Designing a minibinder for an Actinomadura BP74 domain protein

How does a small protein grip a surface made of exposed backbone, charged side chains and a few greasy patches? Polar groups must trade water for suitable partners, while nonpolar ones need a close-fitting cover. That is the problem posed by our target, the BP74 N-terminal domain-containing protein from Actinomadura.

Target sequence: MTPKTFFAGGAVALGLLLGSATSAIADTGAAPEDTQYVATFNVSGESYKVRLVDQDDIDQAEALLNGGSGPSIPNGKINWGVVDVNSPYQWSIDPNNFGFADATTEVCDGRPSYVDGPNWGAGYFCPWDAVITSLDPISH

Starting binder sequence: SARRRRAYLLKLRLSRLRRRFKRAQEAGDAEEAERAKRALERTVRELIEVGALEERPGGRVRAAQ

The 65-residue binder meets the target with two helices and two short strands. Every structure and every effect on binding described here is computed, not measured. Each design is made from the best one so far, the incumbent, and compared with it.

What happens if we change binder Glu26 to Trp and Val44 to Thr? Glu26, on the first helix, forms a salt bridge with target Arg111 and a hydrogen bond with Tyr114. Val44, on the second, rests against target Thr105.

Prediction: Computed binding goes down sharply. Trp26 finds no lasting partner, and Thr44 only grazes the target. Losing the charge pair is a plausible cause, though either replacement could contribute.

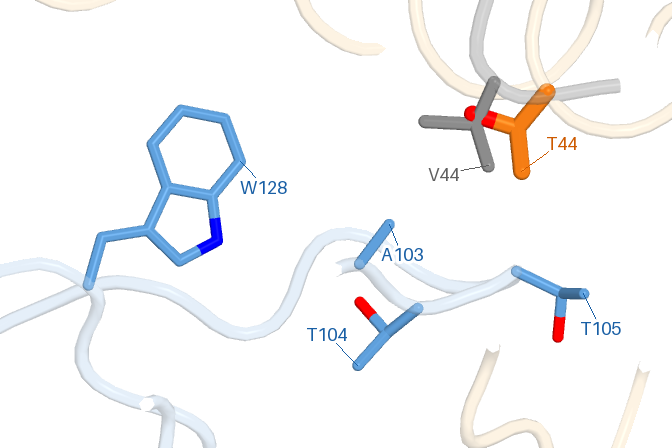
Val44 to Thr near target Thr104 and Thr105, with the old side chain gray, the new one orange and target residues blue. These views use one predicted model apiece and draw its polar contacts as dashes; the text goes by what most predictions agree on, which may be fewer bonds.

How about Lys22 to Arg, Gly58 to Asn and Arg62 to Lys? On the first helix, Lys22 pairs with target Asp109 and Asp129. Loop residue Gly58 brushes target Asn75 and Tyr124, while Arg62, on the second strand, touches target Pro71 and hydrogen-bonds to the Phe100 backbone.

Prediction: This design ranks better and becomes the incumbent. Arg22 keeps both salt bridges and adds a hydrogen bond to target Ser44, Asn58 settles against target Tyr124, and Lys62 retains only the proline contact. Arginine's broad, branched tip may suit this polar cluster, but its contribution is not isolated.

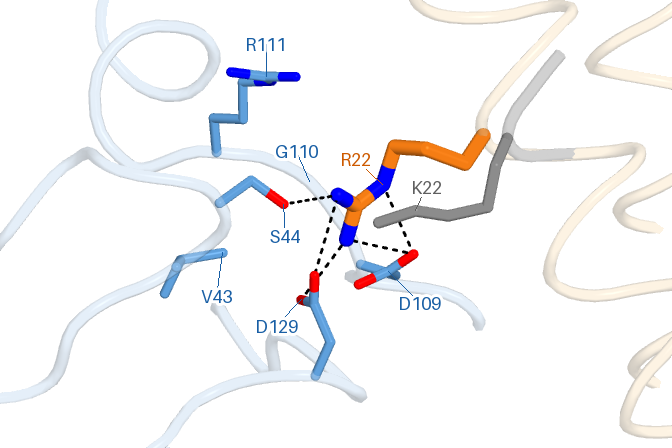
Lys22 to Arg beside target Ser44, Asp109 and Asp129.

What do Arg18 to Asn and Arg22 to His do to the first helix? Arg18 lies against target Trp128, and Arg22 engages target Ser44, Asp109 and Asp129.

Prediction: The pair is strongly disfavored by the calculation, which finds no reliable placement for the binder. Shorter, largely neutral side chains probably serve this acidic region poorly.

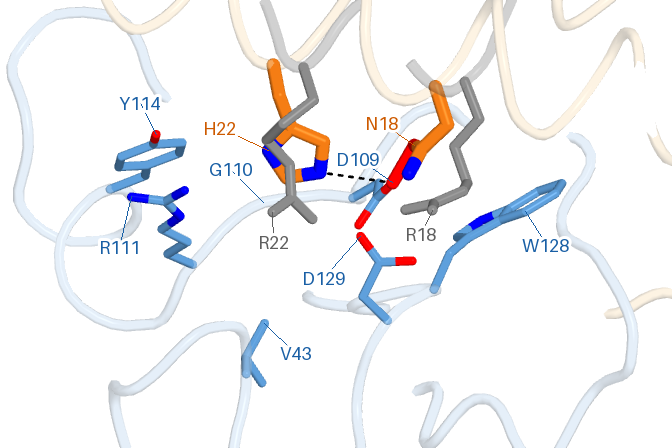
Arg22 to His and Arg18 to Asn near target Asp109, Trp128 and Asp129.

What follows from Leu14 to Met, Arg18 to Leu and Gly59 to Leu? On the first helix, Leu14 currently has no stable partner and Arg18 touches target Trp128. In the loop, Gly59 shares a backbone hydrogen bond with target Thr105.

Prediction: The design ranks far worse, and its docking is uncertain. The loop may need glycine's small size or flexibility, although removing a positive charge could also matter.

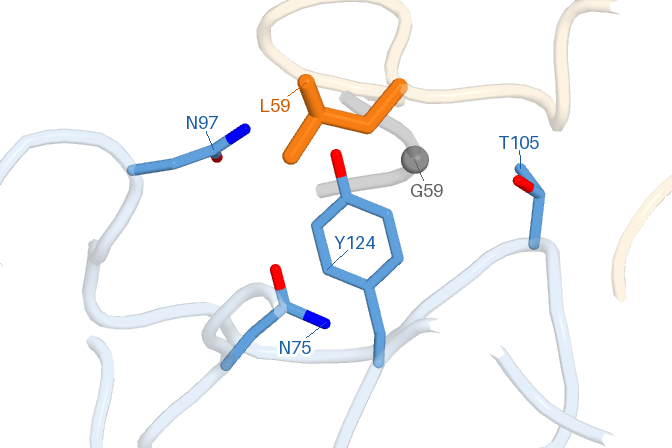
Gly59 to Leu, overlaid on the earlier pose, near target Thr105 and Tyr124.

Where do Gln25 to Arg, Glu26 to Arg and Glu41 to Lys take us? Gln25, on the first helix, hydrogen-bonds to the target's Asp109 backbone and touches Tyr114. Glu26 pairs with target Arg111, and Glu41, on the second helix, contacts target Val107 and bonds to its backbone.

Prediction: Together they are predicted to be very harmful, and no convincing complex emerges. The target offers acidic groups, but a positive residue at binder position 26 would likely repel its Arg111.

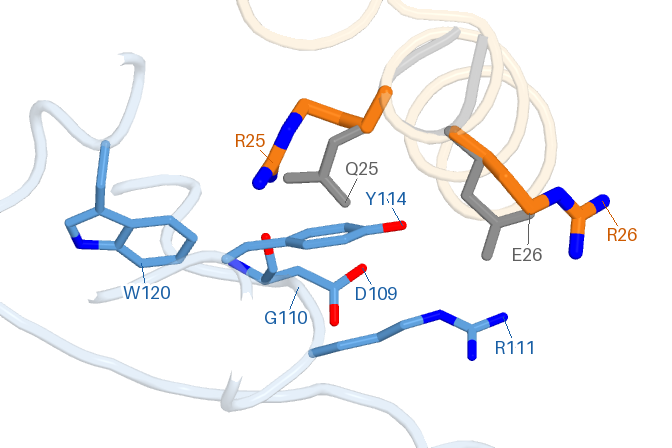
Gln25 to Arg and Glu26 to Arg, overlaid on the earlier pose, near target Arg111 and Tyr114.

And if we change Arg22 to Asn and Glu26 to Met? Arg22 forms salt bridges with the two target aspartates, and Glu26 with target Arg111.

Prediction: Computed binding falls steeply, leaving the binder's position unresolved. Neutral side chains cannot form those bridges, which suggests that complementary charges help locate the first helix.

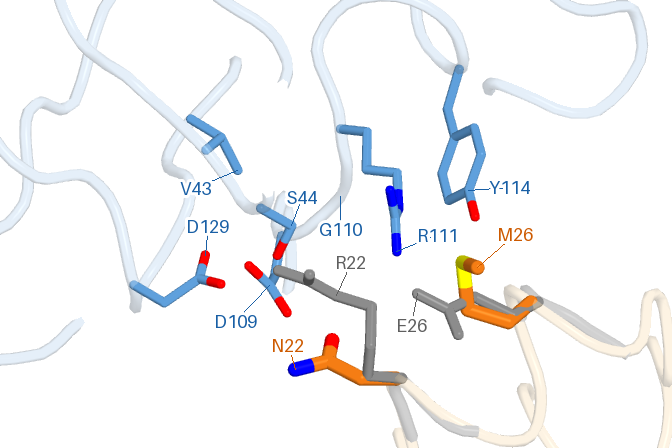
Arg22 to Asn and Glu26 to Met, overlaid on the earlier pose, near target Asp109, Arg111 and Asp129.

What comes of shortening Glu26 to Asp and Val61 to Ala? Glu26 pairs with target Arg111. Val61, on the second strand, bonds backbone to backbone with target Asp102 and Ala103 and leans on Ala103 and Thr104.

Prediction: Computed binding goes up, and both replacements are carried forward. Asp26 keeps the salt bridge and adds a hydrogen bond to target Tyr114. Ala61 preserves the backbone pairing but gives up target Thr104, while binder Leu53 now reaches target Ala103. Shorter side chains may permit a closer fit at either site.

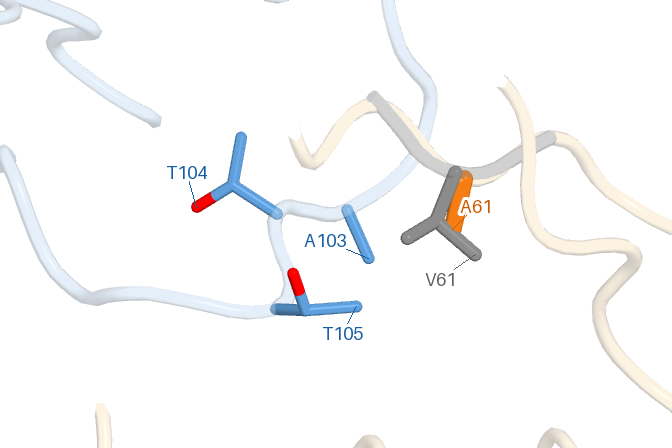
Val61 to Ala beside target Ala103, Thr104 and Thr105.

How do the strands respond to Leu53 to Trp and Ala63 to Lys? Leu53, on the first, touches target Ala103. Ala63, on the second, hydrogen-bonds through its backbone to target Asp102.

Prediction: This combination ranks far below the incumbent. Both contacts survive, and Lys63 also lies against target Asp102, but binder Glu41 loses target Glu106 and binder Arg60 loses a hydrogen bond to target Asn97. Tryptophan's bulk might disturb the fit, though the contacts hardly explain so large a drop.

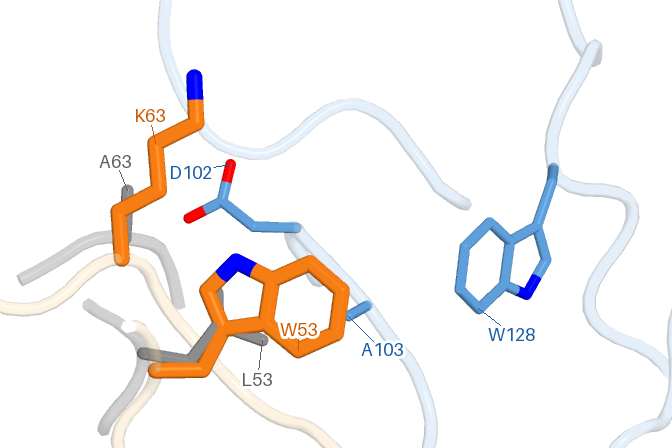
Leu53 to Trp and Ala63 to Lys near target Asp102, Ala103 and Trp128.

What if we return Arg22 to Lys and Ala61 to Val? Arg22 engages target Ser44, Asp109, Gly110 and Asp129, close to the like-charged Arg111. Ala61 pairs with the target strand at Asp102 and Ala103.

Prediction: The reversal is disfavored by the calculation. Lys22 holds only target Asp109. Val61 regains target Thr104, but binder Leu53 loses target Ala103. Both residues occur in the starting design, so they seem workable, yet less suitable together than arginine and alanine.

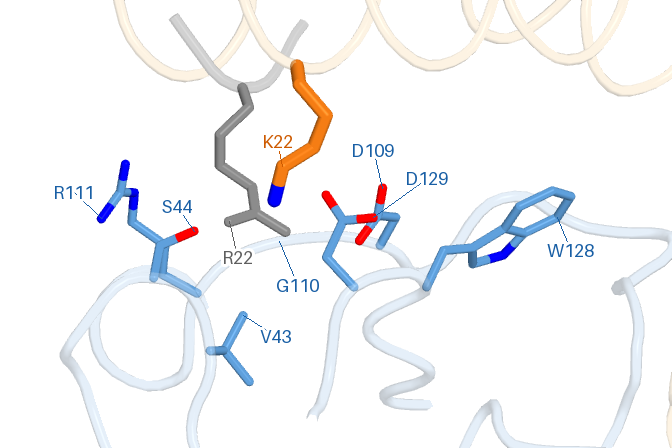
Arg22 to Lys beside target Ser44, Asp109 and Asp129.

What would you expect from Phe21 to Tyr and Ala63 to Ile? Phe21, on the first helix, covers target Val107 and Asp109, and Ala63 makes its backbone bond to target Asp102.

Prediction: The pair is predicted to be harmless, ranking about level, so the incumbent stays. Tyr21 covers the same residues, while Ile63 keeps the bond and adds contact with the aspartate. Preserving the ring and the backbone interaction apparently suffices.

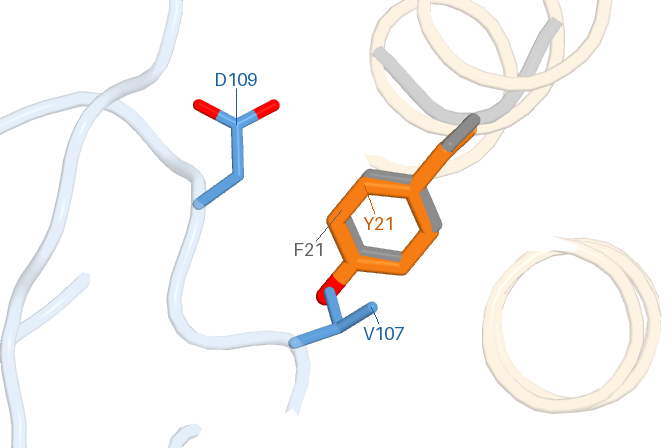
Phe21 to Tyr against target Val107 and Asp109.

What about Phe21 to Asn, Arg60 to Leu and Ala63 to Arg? Phe21 and Ala63 sit as just described. Arg60, on the second strand, hydrogen-bonds to target Asn75 and Asn97 and stretches across Phe98, Gly99 and Ala101.

Prediction: Computed binding drops a long way. Asn21 merely skims target Asp109, and Leu60 keeps some packing but none of arginine's hydrogen bonds. These losses probably outweigh the new salt bridge between Arg63 and target Asp102.

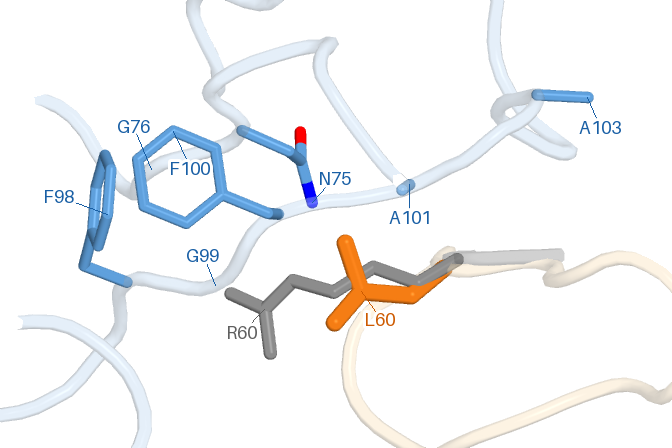
Arg60 to Leu near target Asn75, Phe98, Gly99 and Ala101.

How does a design with Asp26 to Val, Asn58 to Gln and Arg60 to Phe fare? Asp26 bonds to target Arg111 and Tyr114, Asn58 touches target Tyr124, and Arg60 bonds to target Asn75 and Asn97.

Prediction: It ranks much worse and cannot be docked with confidence. Valine and phenylalanine side chains offer no hydrogen bonds, so two polar attachments are presumably lost at once.

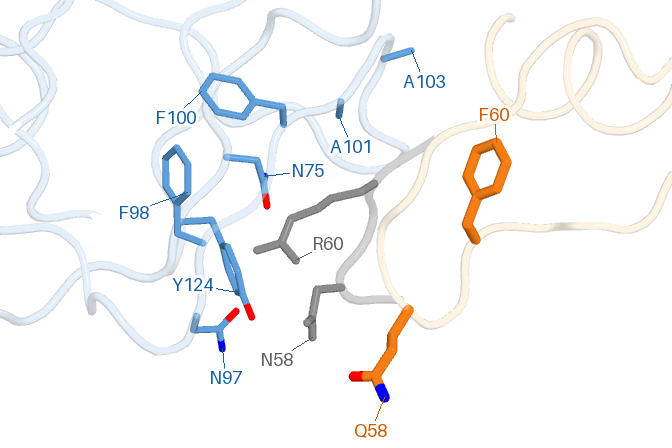
Arg60 to Phe and Asn58 to Gln, overlaid on the earlier pose, near target Asn75, Asn97 and Tyr124.

What is the effect of Phe21 to Arg with Gly59 to Ala? Phe21 covers target Val107 and Asp109, and Gly59 bonds to the backbone of target Thr105.

Prediction: The calculation heavily disfavors this design and yields no trustworthy arrangement. Arginine may be a poor substitute for the ring, and even a methyl group might strain the loop. We cannot separate the two effects.

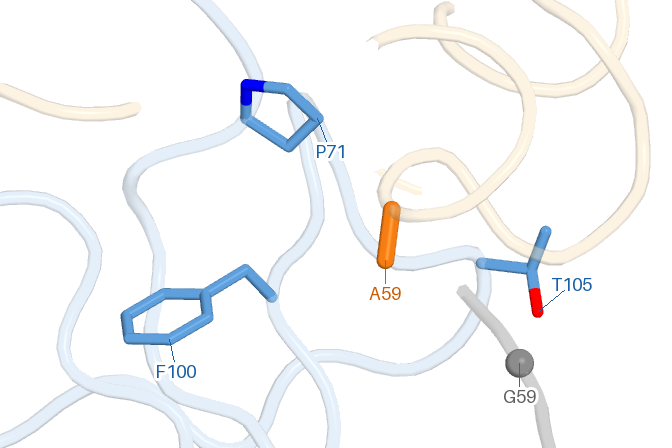
Gly59 to Ala, overlaid on the earlier pose, with target Pro71, Phe100 and Thr105.

What happens with Lys37 to Phe, Leu53 to Asn and Lys62 to Tyr? From the second helix and the two strands, the old residues touch target Val107, Ala103 and Pro71, respectively.

Prediction: The set is predicted to be highly harmful, with no dependable model of the complex. Polar asparagine may spoil leucine's nonpolar packing, or the new rings may fit badly, but the cause remains open.

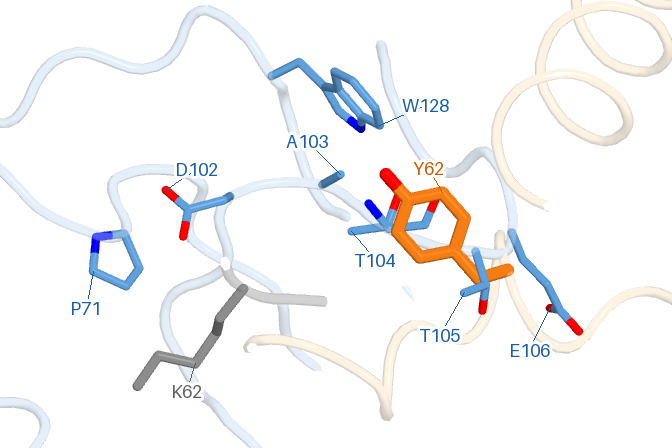
Lys62 to Tyr, overlaid on the earlier pose, with target Pro71 and Asp102 through Glu106.

How do Glu41 to Tyr, Gly59 to Gln and Ala61 to Phe play out? Glu41 contacts target Glu106 and Val107, while Gly59 and Ala61 pair with the target backbone at Thr105, Asp102 and Ala103.

Prediction: Computed binding goes far down. The binder shifts, Tyr41 and Gln59 have no stable partners, and Phe61 meets target Asn97 instead. Binder Phe21 and Leu40 also leave target Val107. Larger side chains likely obstruct the close approach that backbone pairing requires.

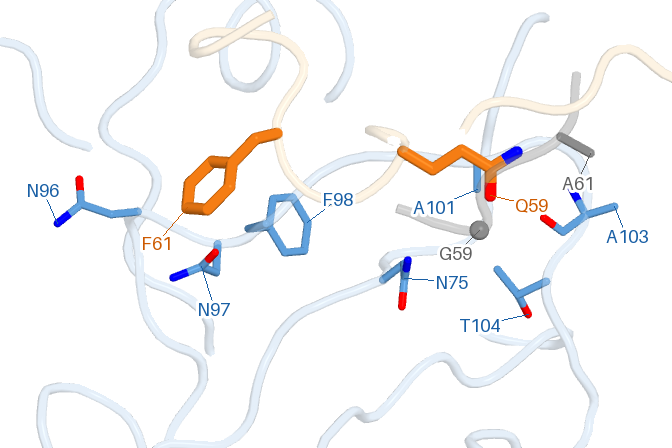
Ala61 to Phe and Gly59 to Gln, with the old binder overlaid on the new pose, near target Asn97 and Ala103.

What do Tyr8 to Ala, Leu40 to Val and Ala63 to Leu bring? Tyr8, on the first helix, makes no lasting target contact. Leu40, on the second, touches target Val107, and Ala63 has its backbone bond to target Asp102.

Prediction: The design is favored by the calculation and becomes the incumbent. Val40 touches both target Val107 and Trp128, and Leu63 adds packing to its backbone bond. Binder Phe21 gains target Trp128 and binder Arg18 bonds to the target's Asp102 backbone, although binder Leu14, Glu41 and Arg45 lose some packing. A snugger fit around the tryptophan may explain the gain, but no single replacement can be credited.

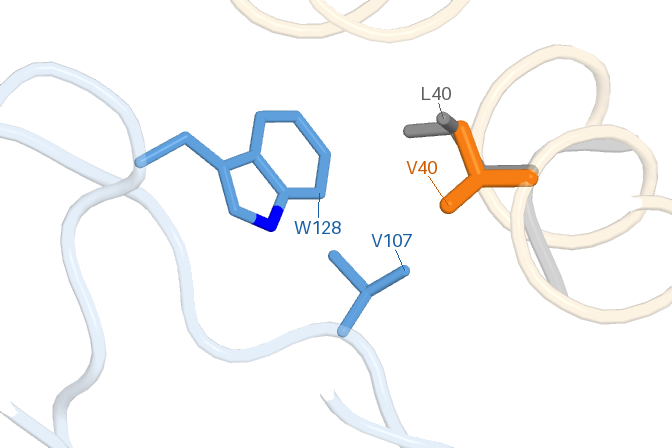
Leu40 to Val beside target Val107 and Trp128.

This design is the best overall, ranking far above the start with a confidently predicted interface. It carries Tyr8 to Ala, Lys22 to Arg, Glu26 to Asp, Leu40 to Val, Gly58 to Asn, Val61 to Ala, Arg62 to Lys and Ala63 to Leu.

Final binder sequence: SARRRRAALLKLRLSRLRRRFRRAQDAGDAEEAERAKRAVERTVRELIEVGALEERPNGRAKLAQ

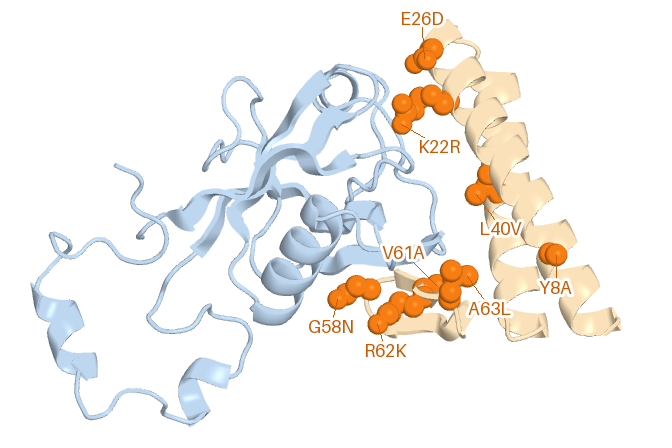
The final complex, with the target pale blue, the binder pale orange and side chains that differ from the start as orange spheres.

So what does this target want? On the binder's first helix, the predictions favor matched charges: arginine at 22 for target Ser44, Asp109 and Asp129, and an acid at 26, aspartate in the best design, for target Arg111 and Tyr114. They also favor an aromatic ring at binder position 21 and an aliphatic side chain at 40, covering target Val107 and Trp128.

Along the target strand from Asp102 to Thr105, the favored binder pairs its backbone through glycine at 59 and a small residue at 61. Its Leu53 sits alongside, its Arg60 reaches target Asn75 and Asn97, and its position 63 accepts alanine, isoleucine or leucine. The predictions argue against neutralizing or reversing the paired charges, removing the ring, making position 60 nonpolar or crowding the paired backbone. Because the replacements come in groups, each of these preferences remains an inference.